A phenylalanine on the loop at the very start of the chain is the most distinctive residue at this site on the target, a bacterial Rrf2 family transcriptional regulator. Beside that loop, helices form a largely hydrophobic surface edged with charged side chains.

Target sequence: MSSFRFRKKTEYGMMMMSLLAKEGKGGLVSVRAMQEFGLPRSFLVKIARDLIRAKLIVPKEGRGGGYTITKDPAMISLKQVVEAIDGEMATTACLIHGTKKCPMEATCPHKSMMGKLTDEIGEVLAKYKLTDFENK

Starting binder, a 79-residue minibinder: GEEEEEEEEEEEEEESEEELDAIEEAMIALYKAMVKELKKIARETGDPGVKLRAEIRVILYKIAIRFLERRLRRRQQQQ

The predicted pose of the binder on its target:
């Protein structure tokens, strides 16, 4: 049975956004601080690019550079973070199957059912904000 | 031998409610097991990054569990 889970890239992206949300709008979290929390540099660079493209963070250059969150964390949904990192909801179906791409995508016997469940889970994530990580 | 019956996507693509229940029950069970292990990791690790990642995952999977459980209960009550 193919395993399912959120991808590591998505989980690390949520970690990045959680750290940024704690500093609030305008607060800086350095690359070094993120690495001290165990965010691998290779993932950090790729995830940051996706989040910048989605306008959720901006880079800060210079010594001790890093990233700042562009919006009030209470206004950023978990779905926005997932879509920034994994693309449209179609790639969220692959998240439920567990890997970065499903090797049996074309022949998956439960593709339509899993896709519908994944879409609905994604819509539930739209109801949660980054500040929900601070209360748990 | 017997001819392998392949049901292509074109043959009735809607899953039965029983198949959907079984899939959702399997997902719930797997997510609950993962959450239990993630909570243990978060409690026992001395690494703040490992702890934070585990805590993030717990929240994400608990949201999915709650949603699936509600869907499953609703269907079973209507049957």
């Amino acid at each position: 049975m193919s395993s399912f889970r959120f991808r590591k890239k998505t989980e690390y992206g949520m970690m990045m956004m959680s750290l940024l949300a704690k500093e609030g709008k305008g607060g800086l979290v350095s690359v070094r601080a993120m690495q001290e929390f165990g965010l691998p540099r290779s993932f950090l660079v790729k995830i940051a690019r996706d989040l910048i493209r989605a306008k959720l963070i901006v880079p800060k250059e210079g010594r001790g550079g890093g990233y700042t969150i562009t919006k009030d964390p209470a206004m950023i949904s978990l779905k926005q973070v997932v879509e920034a990192i994994d693309g449209e909801m179609a790639t969220t179906a692959c998240l439920i199957h567990g890997t970065k791409k499903c090797p049996m995508e074309a022949t998956c016997p439960h593709k339509s059912m899993m896709g519908k469940l994944t879409d609905e889970i994604g819509e539930v994530l739209a109801k949660y904000k980054l500040t929900d990580f601070e209360n748990k | 031998g017997e001819e392998e019956e392949e049901e292509e996507e074109e043959e009735e693509e809607e899953e039965s409610e029983e198949e959907l229940d079984a899939i959702e029950e399997a997902m719930i069970a797997l997510y609950k097991a993962m959450v239990k292990e993630l909570k243990k990791i978060a409690r026992e690790t001395g690494d703040p990054g490992v702890k934070l990642r585990a805590e993030i995952r717990v929240i994400l999977y608990k949201i999915a569990i709650r949603f699936l459980e509600r869907r499953l209960r609703r269907r079973q009550q209507q049957q």

Every structure and binding outcome here was predicted by computation, and nothing was measured.

The binder initially laid its second helix along the site, from target Phe37 past Met14 and Met15 to Ile121 and Val124, with salt bridges to Glu11 and Glu120. Its first helix touched target Met113, Leu117 and the loop phenylalanine, Phe4.

## Candidate 1: Arg57Leu/Tyr61Met

Arg57Leu/Tyr61Met was predicted to underperform the starting design, which was retained. Binder Arg57 had formed a salt bridge with target Glu11, while Tyr61 lay against target Phe4, Arg5 and Phe6 and hydrogen-bonded to the Phe6 backbone. Neither new side chain could keep those polar interactions, but the variant could not be placed reliably, so the cause remained uncertain.

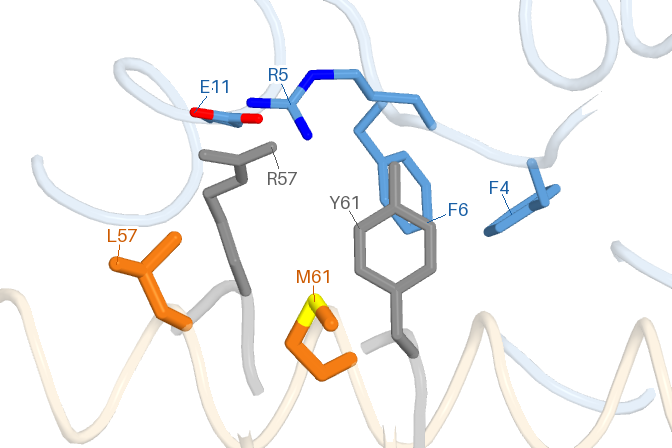
Arg57Leu/Tyr61Met beside target Phe4, Arg5, Phe6 and Glu11, with old side chains in gray, new ones in orange and target residues in blue. Only one of the repeated predictions is pictured each time, with dashes for its possible hydrogen bonds; some don't hold up in repeat predictions, and the text doesn't count them.

## Candidate 2: Ala64Ile

With Ala64Ile in place, predicted binding rose, making this the best design so far. The binder's alanine had reached only target Ile121. Isoleucine kept that contact and added Phe4 and Phe6, probably filling hydrophobic space between the target's loop and helix that a methyl group had left open.

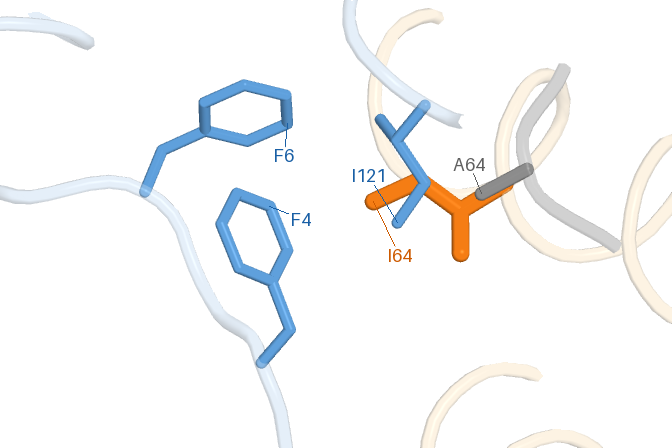
Ala64Ile with target Phe4, Phe6 and Ile121.

## Candidate 3: Arg66Glu

The modelled grip of the Arg66Glu variant tightened, and the replacement was carried forward. Binder Arg66 had only grazed target Tyr128. Glutamate rested against Val124, formed a salt bridge with Lys127 and hydrogen-bonded to Tyr128, so an acid seemed the better match beside that lysine. The binder also shifted, pairing its Arg70 with target Glu123 and giving up first-helix contacts with target Met113 and Leu117.

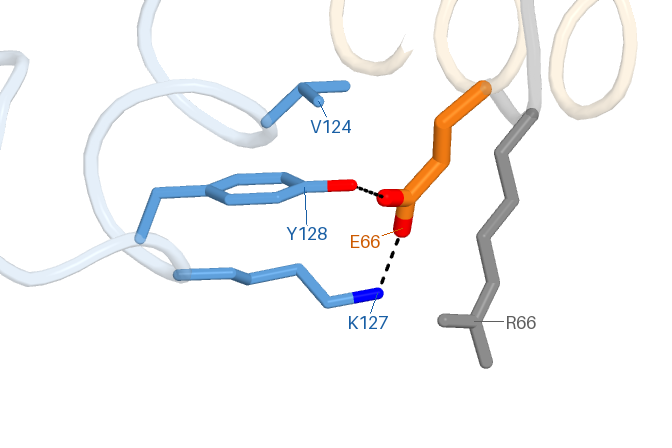
Arg66Glu with target Val124, Lys127 and Tyr128.

## Candidate 4: Tyr31Lys/Pro48Gln

Tyr31Lys/Pro48Gln fell short of the best design so far in the prediction and was dropped. Binder Tyr31 by now hydrogen-bonded to the backbone of target Phe4, whereas lysine found no stable partner. Glutamine lay against target Phe37 as proline had, and binder Arg53 lost its salt bridge to target Glu11. The missing hydrogen bond was a plausible cause, though neither replacement was isolated.

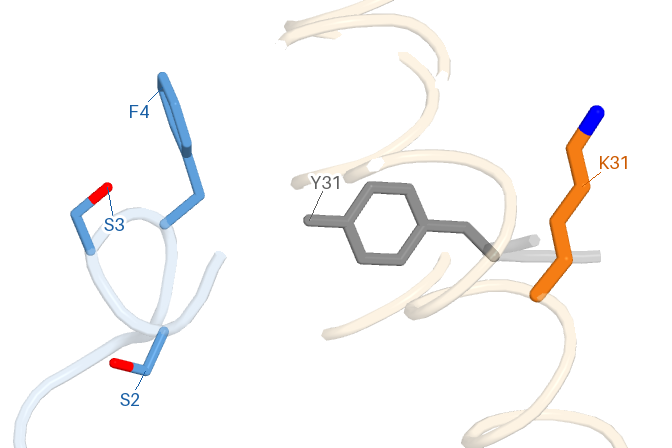
Tyr31Lys beside target Ser2, Ser3 and Phe4.

## Candidate 5: Leu52Met/Arg71Trp

With Leu52Met/Arg71Trp, computed binding fell, and the pair was set aside. Methionine covered the same target residues as leucine: Met15, Leu19 and Phe37. Tryptophan lay against target Met113, Lys116 and Leu117 but could not keep the arginine's salt bridge with Glu120. Binder Arg70 took over that pairing while sitting close to the like charge of target Lys127. Either replacement could have been responsible.

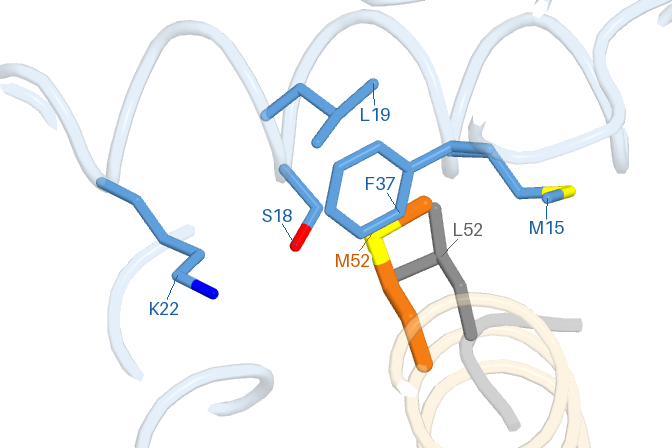
Leu52Met with target Met15, Ser18, Leu19, Lys22 and Phe37.

## Candidate 6: Tyr31Ile

The predicted grip of the Tyr31Ile variant loosened sharply, so tyrosine stayed. Isoleucine lost the hydrogen bond to the backbone of target Phe4 and scarcely reached that residue. As this was a single replacement, the cost belonged to binder position 31, probably because the shorter side chain offered neither the tyrosine's reach nor its hydroxyl.

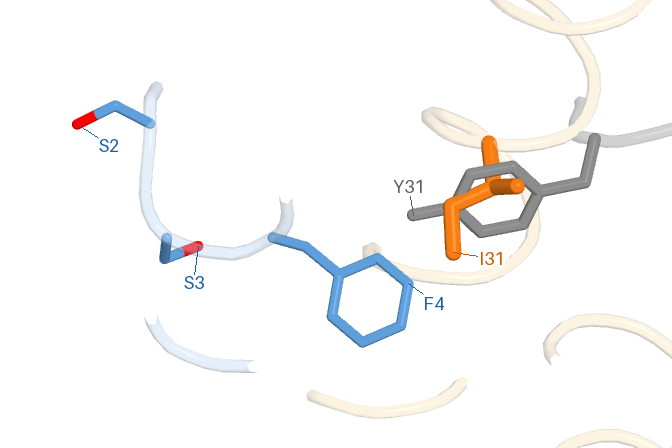
Tyr31Ile beside target Ser2, Ser3 and Phe4.

## Candidate 7: Met27Arg

Met27Arg was predicted to perform like the best design so far and was not adopted. Binder Met27 had rested on target Phe4, while arginine only brushed Met1, Ser2 and Phe4. The salt bridge from binder Arg71 to target Glu120 also disappeared. Apparently neither contact mattered much in this setting.

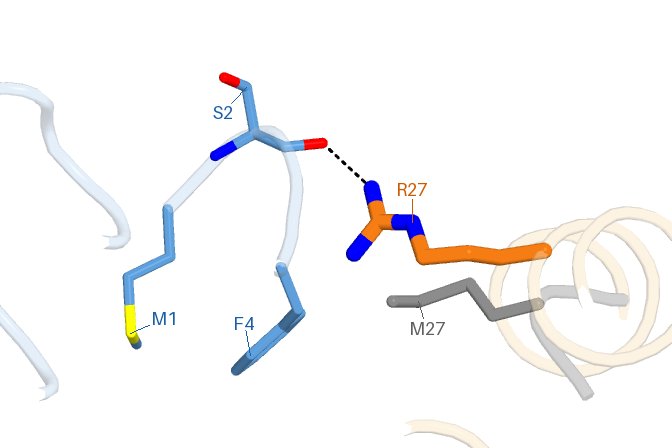
Met27Arg with target Met1, Ser2 and Phe4.

## Candidate 8: Tyr31Leu/Gly49Phe

Predicted binding declined with Tyr31Leu/Gly49Phe, and neither replacement was kept. Binder Gly49 had hardly met target Met15 and Phe37, whereas phenylalanine lay against both and reached Tyr12 and Gly38. Leucine, however, lost the hydrogen bond to the target Phe4 backbone, and binder Arg53 lost its salt bridge to target Glu11. The result fitted a preference for Tyr31 but left the phenylalanine's own effect unknown.

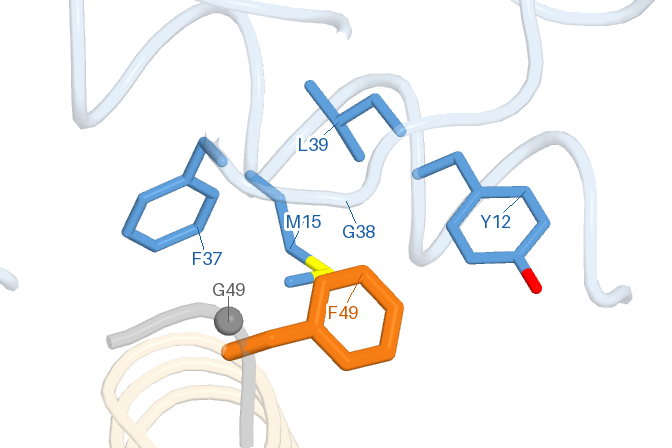
Gly49Phe with target Tyr12, Met15, Phe37, Gly38 and Leu39.

## Candidate 9: Arg57Ile/Phe67Gly

The Arg57Ile/Phe67Gly variant's modelled grip neither tightened nor loosened, and the best design so far stood. Isoleucine gave up the salt bridge to target Glu11, and glycine removed the ring that had covered target Leu117, Glu120 and Ile121. New packing may have compensated, as binder Leu20, Ile64 and Leu68 met target Met113, Ile121 and Leu117, respectively. Neither original side chain appeared indispensable.

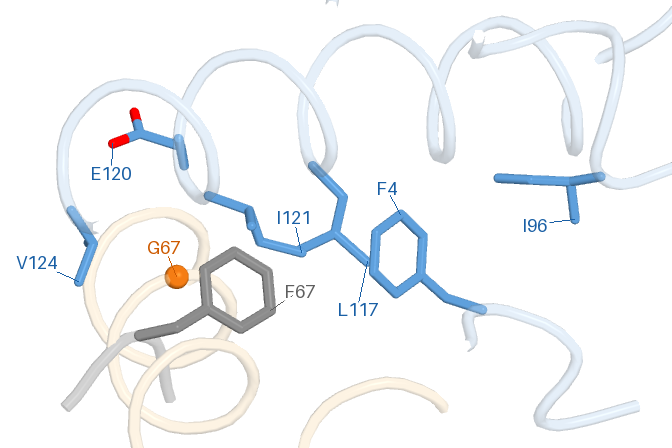
Phe67Gly with target Phe4, Ile96, Leu117, Glu120, Ile121 and Val124.

## Candidate 10: Ile23Met

Ile23Met roughly matched the best design so far in predicted binding and was not taken forward. Binder Ile23 had only skimmed target Met1, and methionine made no lasting contact. At this edge of the interface there was probably little to lose.

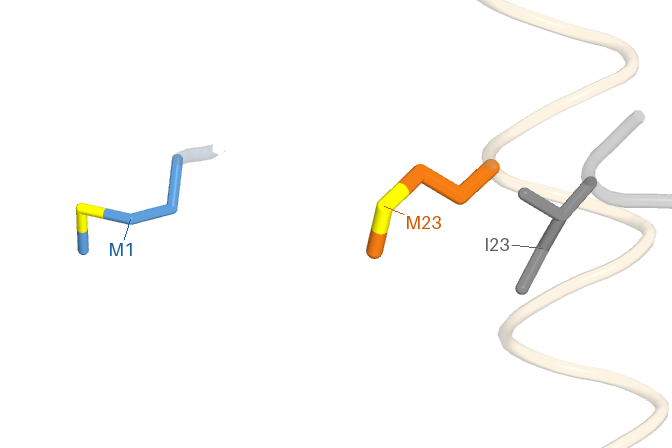
Ile23Met near target Met1.

## Candidate 11: Glu66Phe/Phe67Leu

With Glu66Phe/Phe67Leu, computed binding fell steeply, and the pair was discarded. Phenylalanine at binder position 66 lost the glutamate's interactions with target Val124, Lys127 and Tyr128 and gained nothing stable. Leucine at 67 kept target Glu120 and Ile121 but not Leu117. The binder shifted, separating its Leu60 from target Met14 and its Arg70 from target Glu123. Given the earlier gain from Glu66, its removal was the likelier cause.

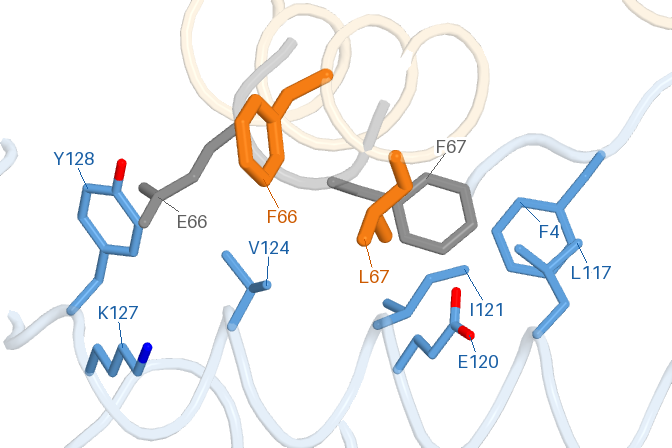
Glu66Phe/Phe67Leu with target Phe4, Leu117, Glu120, Ile121, Val124, Lys127 and Tyr128.

## Candidate 12: Leu60Val

The Leu60Val variant's predicted grip loosened markedly, so leucine remained. Valine still touched target Phe6 and Met14, but binder Arg57 no longer packed against target Glu11, and binder Ile64 lost target Phe6. The shorter, beta-branched side chain may have filled this central spot less well and unsettled its neighbours, though the contact changes were modest for so large a drop.

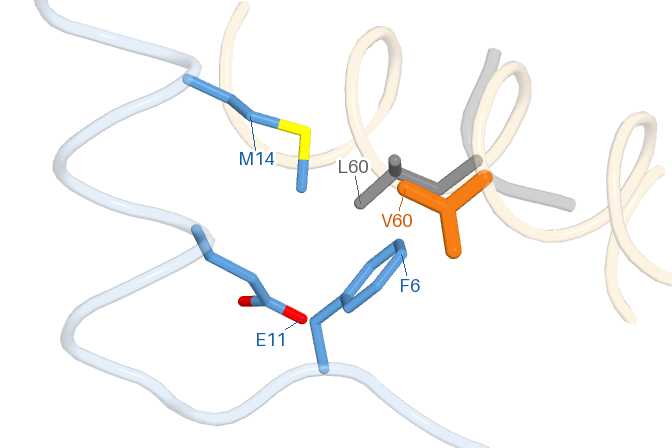
Leu60Val with target Phe6, Glu11 and Met14.

## Candidate 13: Ile23Ser/Ile63Leu

Ile23Ser/Ile63Leu was computed to underperform the best design so far and was left behind. Serine lost only a faint contact with target Met1. Leucine kept target Val124, Leu125 and Tyr128 but lost Ile121, and the binder moved. Isoleucine's shape may have suited this hydrophobic patch better, although the two effects could not be separated.

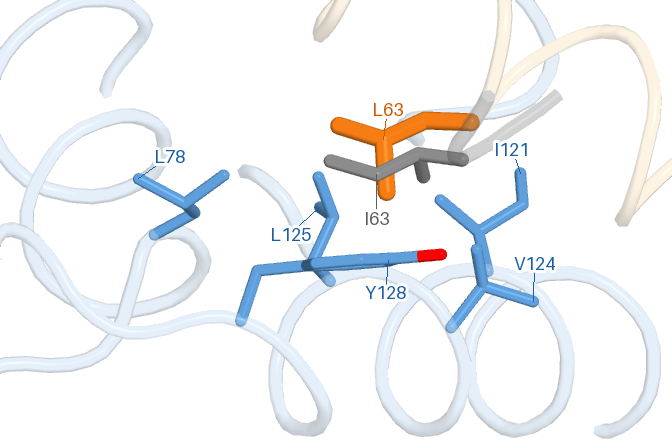
Ile63Leu with target Leu78, Ile121, Val124, Leu125 and Tyr128.

## Candidate 14: Ile56Val/Ile59Val

With Ile56Val/Ile59Val, predicted binding rose, and this became the best design so far. Binder Val56 kept the isoleucine's contacts with target Met14, Met15 and Phe133, while Val59 kept Phe133 and added Tyr128. Binder Glu55 gained a salt bridge to target Lys22, and binder Glu66 packed against target Lys127. Slightly smaller side chains may have let the helix seat more snugly, but the credit belonged to the pair.

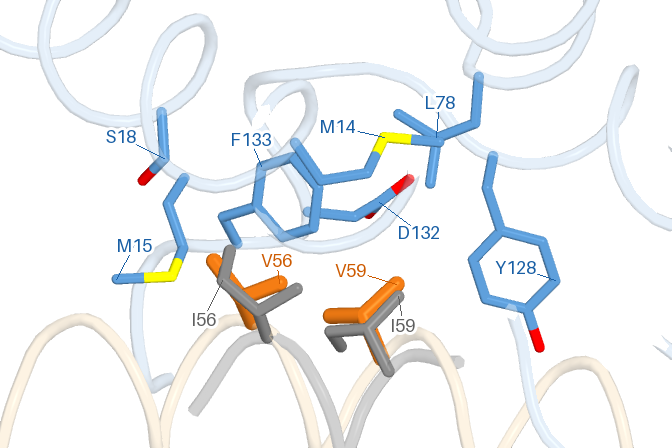
Ile56Val/Ile59Val with target Met14, Met15, Ser18, Leu78, Tyr128, Asp132 and Phe133.

## Candidate 15: Glu55Arg/Phe67Leu

The modelled grip of the Glu55Arg/Phe67Leu variant tightened, and both replacements were kept. Arginine traded the salt bridge with target Lys22 for one with Glu134, despite remaining near the lysine's positive charge. Leucine retained target Phe4 and Ile121 and exchanged Glu120 for Val124. Binder Ile63 also reached target Phe6, while binder Glu66 lost its hydrogen bond to target Tyr128. Neither replacement could be credited alone, but Leu67 was evidently acceptable here, supporting the suspicion that losing Glu66 had hurt candidate 11.

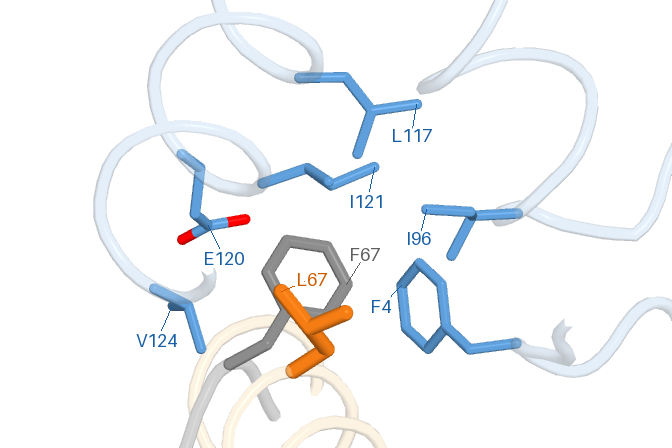
Phe67Leu with target Phe4, Ile96, Leu117, Glu120, Ile121 and Val124.

## Candidate 16: Leu52Phe/Leu68Phe

Leu52Phe/Leu68Phe was predicted to perform about as well as the best design so far and was not adopted. Binder Phe52 added target Ser18 to the leucine's contacts with Met15, Leu19 and Phe37, and binder Phe68 met target Phe4 as before. Binder Arg53 gained a hydrogen bond to the target Phe37 backbone, but binder Pro48, Arg55 and Val59 lost target Phe37, Glu134 and Tyr128, respectively. Gains and losses seemed to cancel.

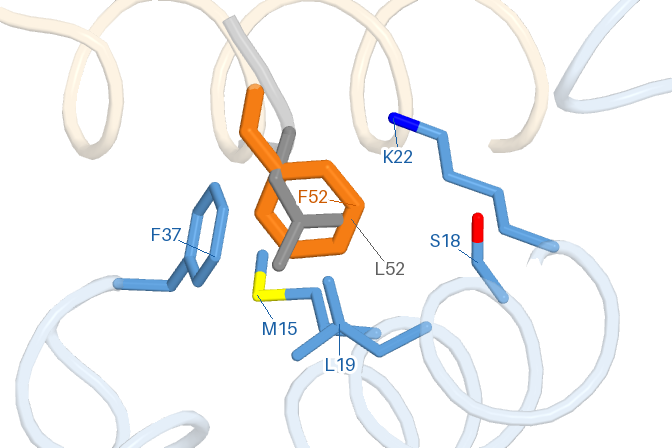
Leu52Phe with target Met15, Ser18, Leu19, Lys22 and Phe37.

## What the target wants

Candidate 15 was the best overall, with a confidently modelled interface and predicted binding far better than at the start. It carried Glu55Arg/Ile56Val/Ile59Val/Ala64Ile/Arg66Glu/Phe67Leu.

Final binder: GEEEEEEEEEEEEEESEEELDAIEEAMIALYKAMVKELKKIARETGDPGVKLRARVRVVLYKIIIELLERRLRRRQQQQ

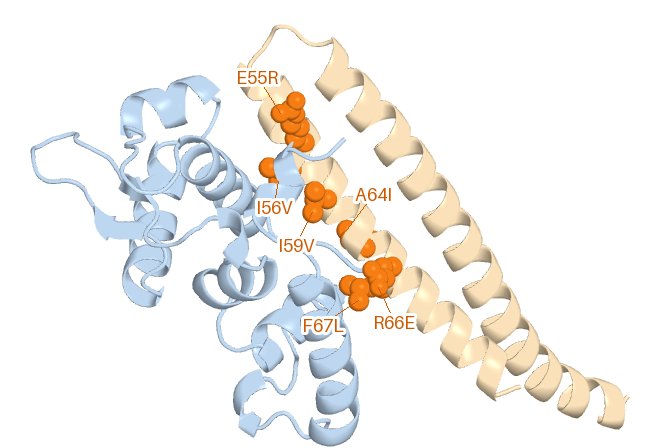
The final complex, with the target in pale blue, the binder in pale orange and side chains that differ from the start as orange spheres.

The predictions favored an aliphatic stripe along the binder's second helix. Leu52 covered target Met15, Leu19 and Phe37, while Val56 and Val59 met target Phe133. Leu60 sat on target Phe6 and Met14, Ile63 on target Val124, Leu125 and Tyr128, and Ile64 and Leu67 against the target's Phe4 loop. Size preferences were local: isoleucine beat alanine at 64, leucine beat valine at 60, and valines beat isoleucines at 56 and 59 together.

At the rim, the predictions favored an acid at binder position 66, facing target Lys127. Arginines paired with target Glu11, Glu120, Glu123 and Glu134, though not every salt bridge appeared essential. They also favored keeping binder Tyr31, since every variant without it fared worse, even though it made no steady target contact in the final model.

The changes to avoid, on these predictions, were replacing Tyr31, shortening Leu60 and giving up the acid at 66. Larger aromatic side chains brought no net gain in the combinations tried, even where they touched more of the target.